# A nanobody against a DUF3168 domain-containing protein

Target, a DUF3168 domain-containing protein (possibly a single domain of it): MSEIKINAALVAGLAAAALGVPTAEEGTNFTPPAVSLPWAAWFNLPADTDVASLGVGGMDETVGVFQVDLNYPLNGGTKAILTAVQKLRDYFVAGRSLVYQTQCVHIERVTRNNLRPVDGWQQINVSIYYSANTIRPEV

Starting nanobody: EVQLVESGGGLVQAGGSLRLSCAASGSISNVFQAGWYRQAPGKQRVVVASINSLDITNYSNSVKGRFTISRDNAKNTVYLQMNSLKPEDTAVYYCWLTLLRGGFYWGQGTQVTVSS

Predicted structure:
């Protein structure tokens, strides 16, 4: 399934960005660590699938957001969490292509919200906008 | 369910070496990251080292150059080689891992004591 390959490509990119903190998929059985420890969560939000190509094999375009929530200790200042944001920006540069099992995912842009307290951590949500072409199944 | 069992802790003189092991068992599939925390007496838990699925490592500044994290996927085991140990390395060391499809697991910890 192409969504699984798209997700795998994005998660491999997250590993390459090398945040150095425990990182897991949002919405799974995940207990955040103690409030003295930083952690991250990722979340793939596919938005649309459009017809992208003509002719043989047919292709659809999927666009979406790969969200990374960064959670850092409240009392440690902001240098560490902003460094983590920069690692994501440095890896997920506009125009970068990620590949998993022949599935390509293209990075379009990276945005983030303002830092805010959440559940005992300071949090920034980083949004990584992507597109991918997928091959339509044969009849 | 994943269970983590640390071993290799103990008492060592300053300047010595220890190798910690963390064996993972249970329903293990697609480990995304593994790492170590430590907690010194009267202090909070802090990051020591991590290794991810691409074998990219990270270390805290206090251990960089002295500690090396590694893994053996055939044995589902993560190692922390600790060289040039100092009394300030005295702590309980906890192994942790995350799975690609979720789950965050911790070990029971192993005591490391470094004497002068």
């Amino acid at each position: 399934m192409s969504e699984i390959k798209i997700n795998a490509a994005l998660v491999a990119g997250l590993a390459a960005a090398a945040l150095g903190v425990p990182t897991a998929e949002e919405g799974t059985n995940f207990t955040p660590p103690a409030v003295s420890l930083p952690w991250a969560a990722w979340f793939n939000l596919p938005a649309d699938t459009d017809v992208a190509s003509l002719g043989v094999g047919g292709m659809d375009e999927t666009v979406g957001v790969f969200q990374v929530d960064l959670n850092y200790p409240l009392n440690g200042g902001t240098k560490a969490i902003l460094t983590a944001v920069q690692k994501l920006r440095d890896y997920f540069v506009a125009g970068r292509s990620l590949v998993y099992q022949t599935q390509c995912v293209h990075i379009e842009r990276v945005t983030r919200n303002n830092l805010r307290p959440v559940d005992g951590w300071q949090q920034i949500n980083v949004s990584i906008y992507y597109s991918a072409n997928t091959i339509r199944p044969e009849v | 369910e994943v269970q983590l069992v640390e071993s290799g802790g103990g008492l060592v003189q300053a300047g010595g070496s220890l190798r910690l092991s963390c064996a993972a068992s249970g329903s293990i599939s697609n480990v995304f990251q593994a790492g170590w925390y430590r907690q010194a007496p009267g202090k909070q838990r802090v990051v020591v080292a991590s290794i991810n699925s691409l074998d990219i490592t990270n270390y805290s500044n206090s251990v960089k150059g002295r500690f090396t994290i590694s893994r053996d996927n055939a044995k589902n085991t993560v190692y922390l080689q600790m060289n040039s140990l100092k009394p300030e390395d005295t702590a309980v060391y906890y192994c942790w891992l995350t799975l690609l499809r979720g789950g965050f697991y911790w070990g029971q910890g192993t005591q490391v004591t470094v004497s002068s």

The site ran from a target helix bearing V11, A15 and A16, through G20 to P22 and a short strand beginning at T23, to a loop spanning T28 to P38. The nanobody's CDR1 and CDR2 met the helix and the residues after it, CDR3 lay around P22, T23 and F30, and the framework covered P33 and S36 to P38. Numbering is sequential along each chain. All structures and binding effects here were predicted by a model, and none was measured.

1. T98->V was predicted to boost binding. In CDR3, threonine had hydrogen-bonded to the backbone of target T23, whereas valine rested against target P22 and A24. A nonpolar group of similar size probably suited those neighbors well enough to offset the lost bond and the separation of binder I56 from target A16. This design became the running best.

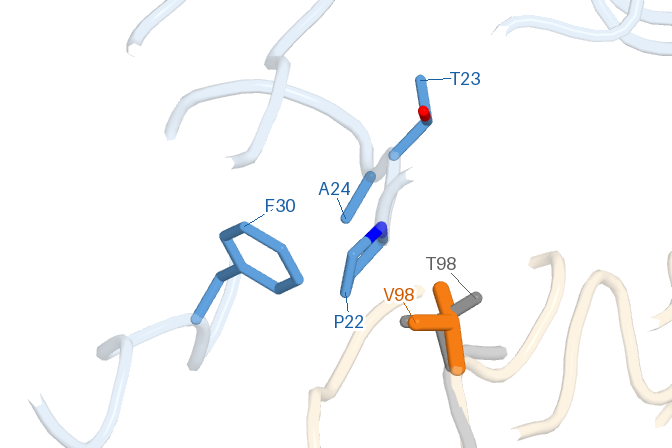
T98->V is shown with the old side chain gray, the new one orange, and target P22, T23, A24 and F30 blue. Each close-up shows one of several predicted models, with close polar atoms joined by dashes; the discussion ignores those that don't recur across predictions.

2. With N52->F/L54->F/G103->R, predicted binding was greatly reduced. In CDR2, N52 had hydrogen-bonded to the backbone of target A15 and L54 had covered A15 and A16, while G103 in CDR3 had grazed target T28 and N29. The variant could not be placed reliably. Two new rings may have crowded the helix, but no substitution was isolated here.

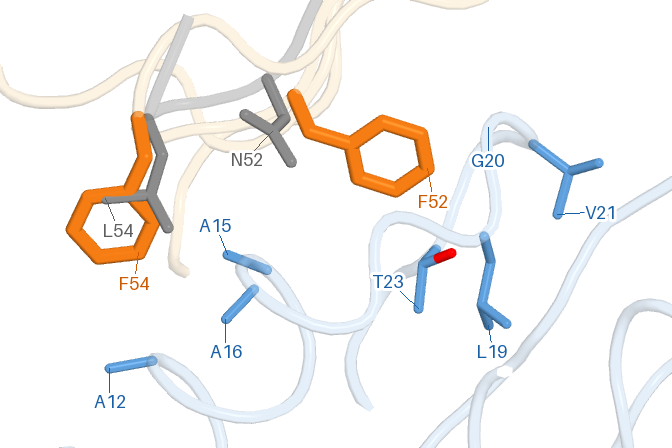
L54->F and N52->F are laid onto the earlier pose near target A12, A15, A16 and G20.

3. N58->G was expected to hurt badly. The CDR2 asparagine had lain against target G20, and glycine kept no stable contact. Removing the side chain probably left that loop uncovered and may also have loosened the binder's backbone.

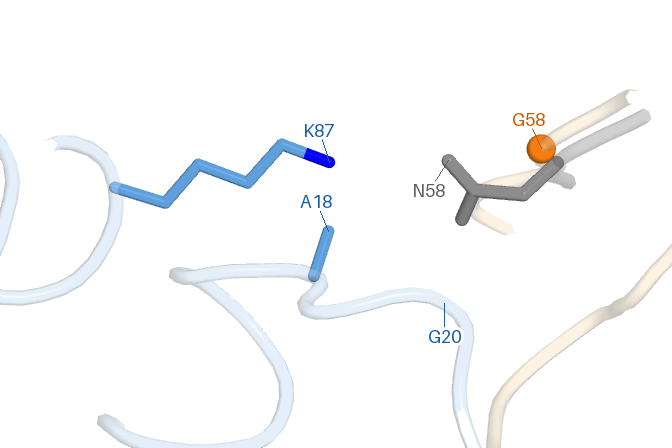
N58->G appears with target A18, G20 and K87.

4. F104->D was predicted to diminish binding sharply. This CDR3 ring had touched target P22 and F30 to P33, with a main-chain hydrogen bond to N29. No dependable pose emerged for aspartate, whose charge would presumably be costly to bury against such a nonpolar patch.

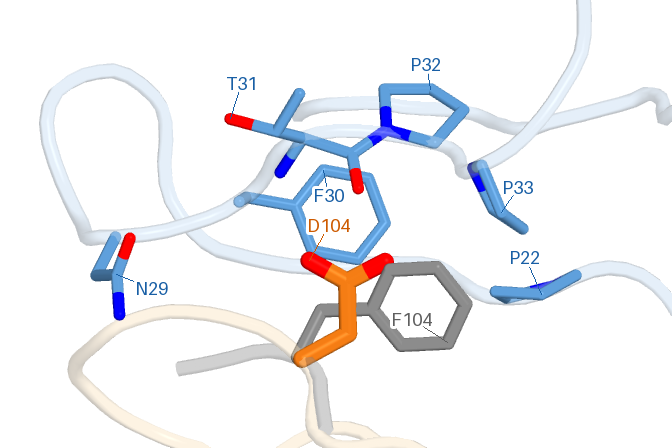
F104->D is laid onto the earlier pose beside target P22, N29, F30 and P33.

5. For F32->H/L100->Y/G103->Y, predicted binding was much reduced. F32 in CDR1 had rested on target V11 and A15, while CDR3 residues L100 and G103 made only glancing contacts. The new arrangement was uncertain. Polar histidine may have suited the helix poorly, though either tyrosine could also have interfered.

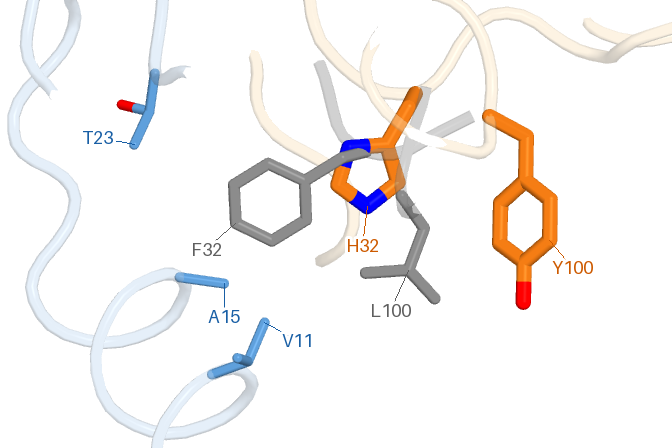
F32->H and L100->Y are shown with target V11, A15 and T23.

6. L54->Q was expected to hurt considerably. Glutamine stayed against target A15 and A16 and added a hydrogen bond to the backbone of A12, but binder I56 lost touch with target A18. The new bond apparently did not repay that loss and the cost of stripping water from an amide.

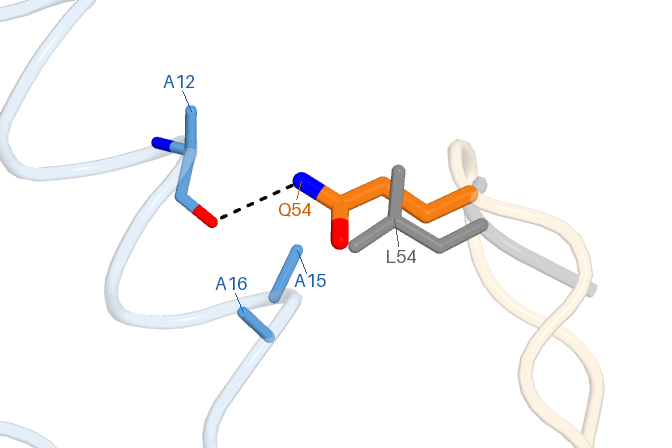
L54->Q appears beside target A12, A15 and A16.

7. F32->W/W96->G/G102->K was predicted to diminish binding severely. Binder F32 had met target V11 and A15, W96 in CDR3 had lain against target P22, and G102 had skimmed target T28. The variant had no reliable pose. Aromatic rings pair well with proline, so removing W96 was a plausible cause, though inseparable from the other substitutions.

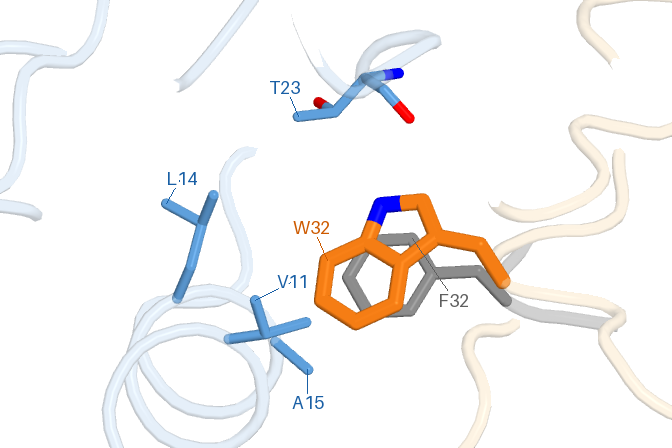
F32->W is shown with target V11, L14, A15 and T23.

8. After F32->L/S53->P/Y105->W, predicted binding was strongly reduced. Of these binder residues, only F32 had made substantial contact: S53 in CDR2 had brushed target A15, and Y105 in CDR3 had no consistent partner. With the new pose unresolved, thinner coverage of the helix and distortion of CDR2 by proline both remained possible.

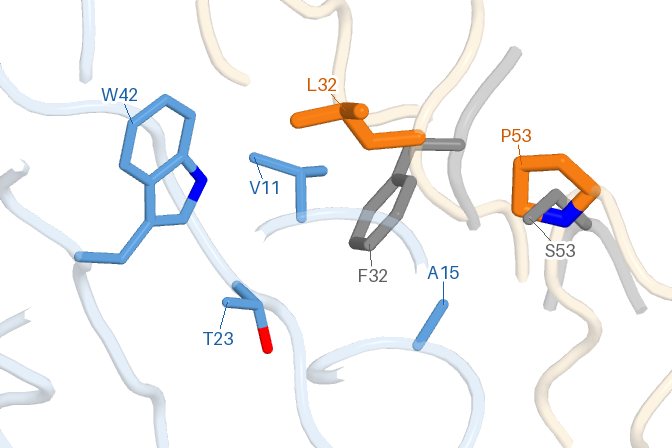
F32->L and S53->P appear with target V11, A15, T23 and W42.

9. L54->Y was expected to hurt greatly. Leucine had fitted against target A15 and A16, whereas the tyrosine variant could not be positioned with confidence. The long, rigid ring may have matched those small side chains poorly.

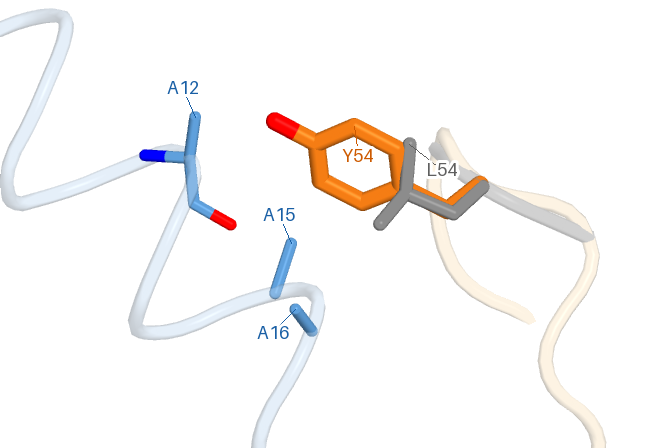
L54->Y is laid onto the earlier pose near target A12, A15 and A16.

10. L54->K was predicted to diminish binding markedly. No trustworthy pose was found. Target A15 and A16, leucine's former partners, offered only methyl side chains, probably leaving lysine's charge uncompensated.

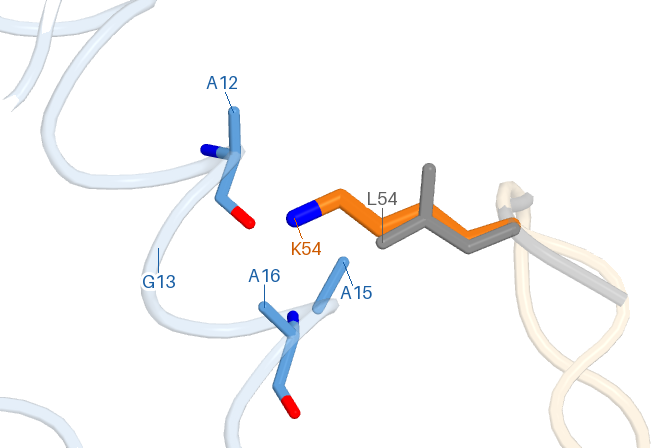
L54->K is laid onto the earlier pose near target A12, G13, A15 and A16.

11. F104->W left predicted binding essentially unchanged. Tryptophan kept target P22 and F30 and reached W39, but gave up T31 to P33 and the backbone bond to N29. Binder I56 regained target A16. Gains and losses seemed to cancel, and the substitution was not kept.

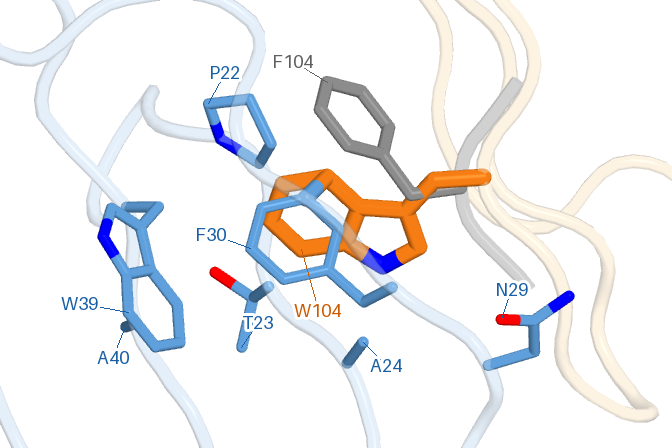
F104->W is shown with target P22, N29, F30 and W39.

12. N52->L/N58->I/F104->L was expected to hurt severely. It removed the amides that had met target A15 and G20, along with the ring beside target P22 and F30, and the resulting pose was uncertain. Leucine's inability to replace the hydrogen bond from binder N52 may have contributed.

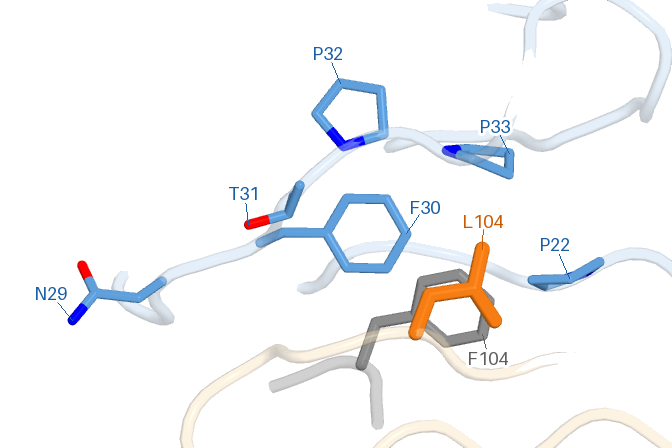
F104->L appears with target P22, N29, F30 and P33.

13. With L54->V, predicted binding was greatly reduced. Leucine's contact with target A15 and A16 gave way to no dependable pose. Valine is also nonpolar but shorter and branched nearer the backbone, suggesting that reach and shape mattered here.

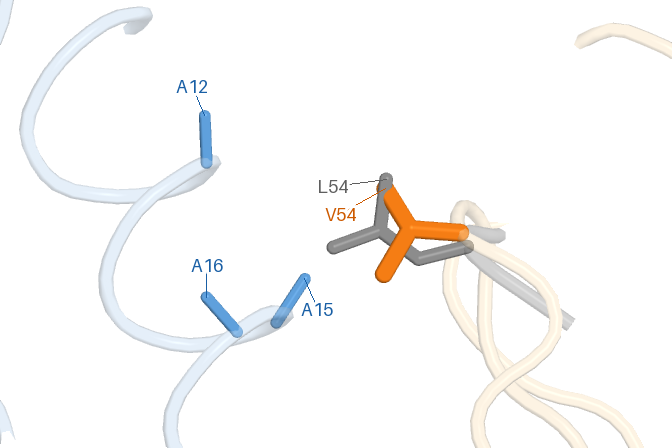
L54->V is shown beside target A12, A15 and A16.

14. I56->V/G103->K/F104->V was predicted to diminish binding sharply. In CDR2, V56 still met target A18, while K103 in CDR3 found no lasting partner. Binder V104 retained only target F30, losing the other packing and the backbone bond to N29, although framework W106 gained target P22. A weakened CDR3 hold was a possible cause, but could not be assigned to one substitution.

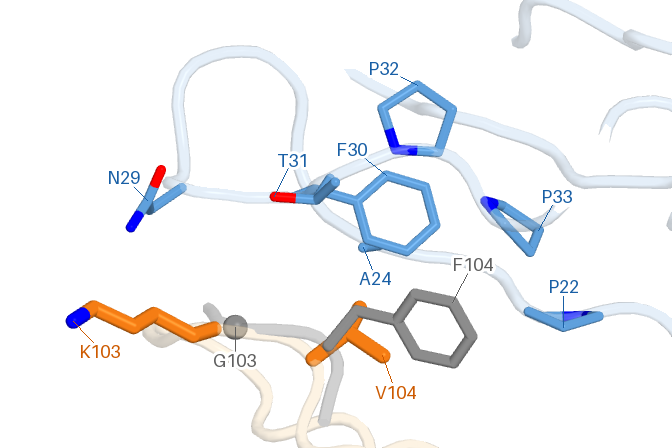
F104->V and G103->K appear with target P22, N29, F30 and P33.

15. G102->S was expected to help. Glycine had only skimmed target T28, whereas serine formed a main-chain hydrogen bond with target N29. Since the bond did not use the hydroxyl, serine probably acted by steadying the CDR3 backbone. It joined T98->V in the running best.

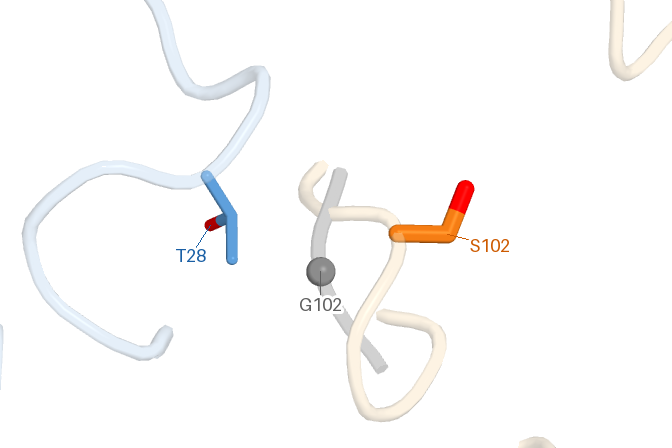
G102->S is shown near target T28.

16. With S29->T/R101->G/F104->V, predicted binding was improved, and all three were carried forward. Binder position 29 in CDR1 made no stable contact either way, and position 101 in CDR3 went from grazing target I4 and T28 to grazing E25 and T28. Binder V104 kept target F30 and the backbone bond to N29. Target P22 lost binder residues 104 and Q33 but gained W106. Unlike in design 14, the N29 bond survived, perhaps because the neighboring G101, S102 and G103 let the loop accommodate valine.

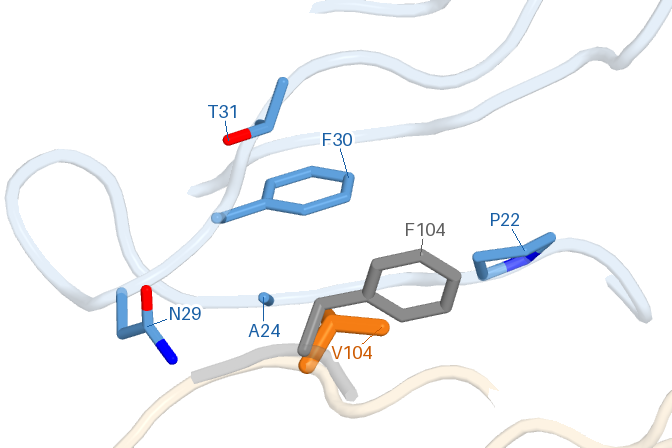
F104->V appears with target P22, A24, N29, F30 and T31.

17. L54->Y, made on the new running best, was predicted to diminish binding greatly. Tyrosine touched target A16 but no longer A15, again suggesting that the ring could not reproduce leucine's fit.

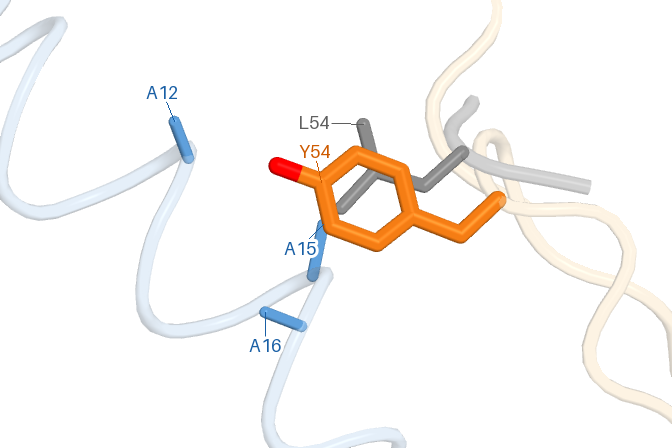
L54->Y is shown beside target A12, A15 and A16.

18. S50->T was expected to hurt. In CDR2, serine had both touched target G20 and hydrogen-bonded to its backbone. Threonine kept the contact without the bond, and binder W106 lost target P22. The added methyl may have turned the hydroxyl away.

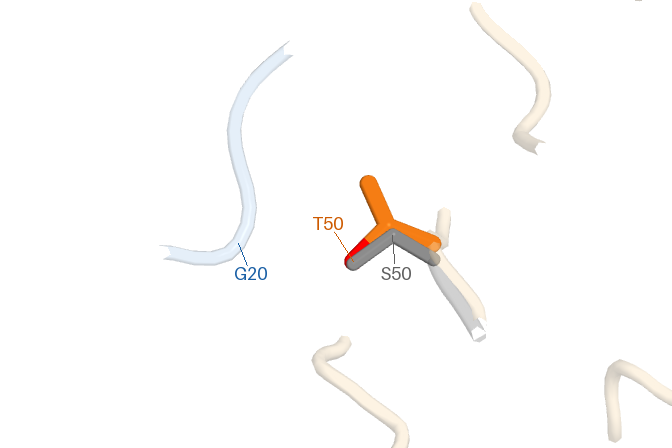
S50->T appears next to target G20.

The best design overall was design 16, which carried S29->T/T98->V/R101->G/G102->S/F104->V. Its predicted binding was greatly improved over the start, and its interface was modelled with confidence.

Final nanobody: EVQLVESGGGLVQAGGSLRLSCAASGSITNVFQAGWYRQAPGKQRVVVASINSLDITNYSNSVKGRFTISRDNAKNTVYLQMNSLKPEDTAVYYCWLVLLGSGVYWGQGTQVTVSS

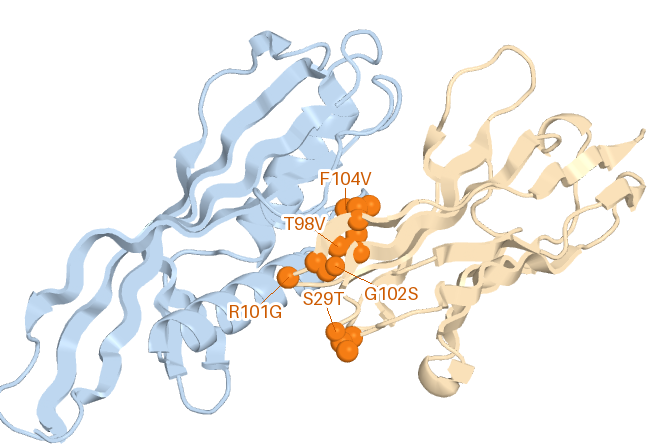
The final complex is shown with the target pale blue, the binder pale orange, and side chains that differ from the start as orange spheres.

Against the target helix, the predictions favored nonpolar side chains of particular shapes, supplied by binder F32, L54, I56 and L100. Leucine at 54 far outperformed glutamine, lysine, tyrosine and valine, while the case for F32 rested only on combined substitutions. Along the target backbone from A15 to T23, the favored design used hydrogen bonds from binder Q33, S50 and N52, with N58 covering target G20.

In CDR3, the predictions favored nonpolar V98 against target A24, W96 beside target P22, and main-chain bonds from S102 and V104 to target N29. Position 104 suited a hydrophobic side chain against target F30, either an aromatic one or, in the final loop setting, valine. Framework Y37, Q44, R45, V47 and W106 completed the interface but were never varied. The models argued against charge at 54 or 104, removing the side chain at 58, and adding a methyl branch at 50.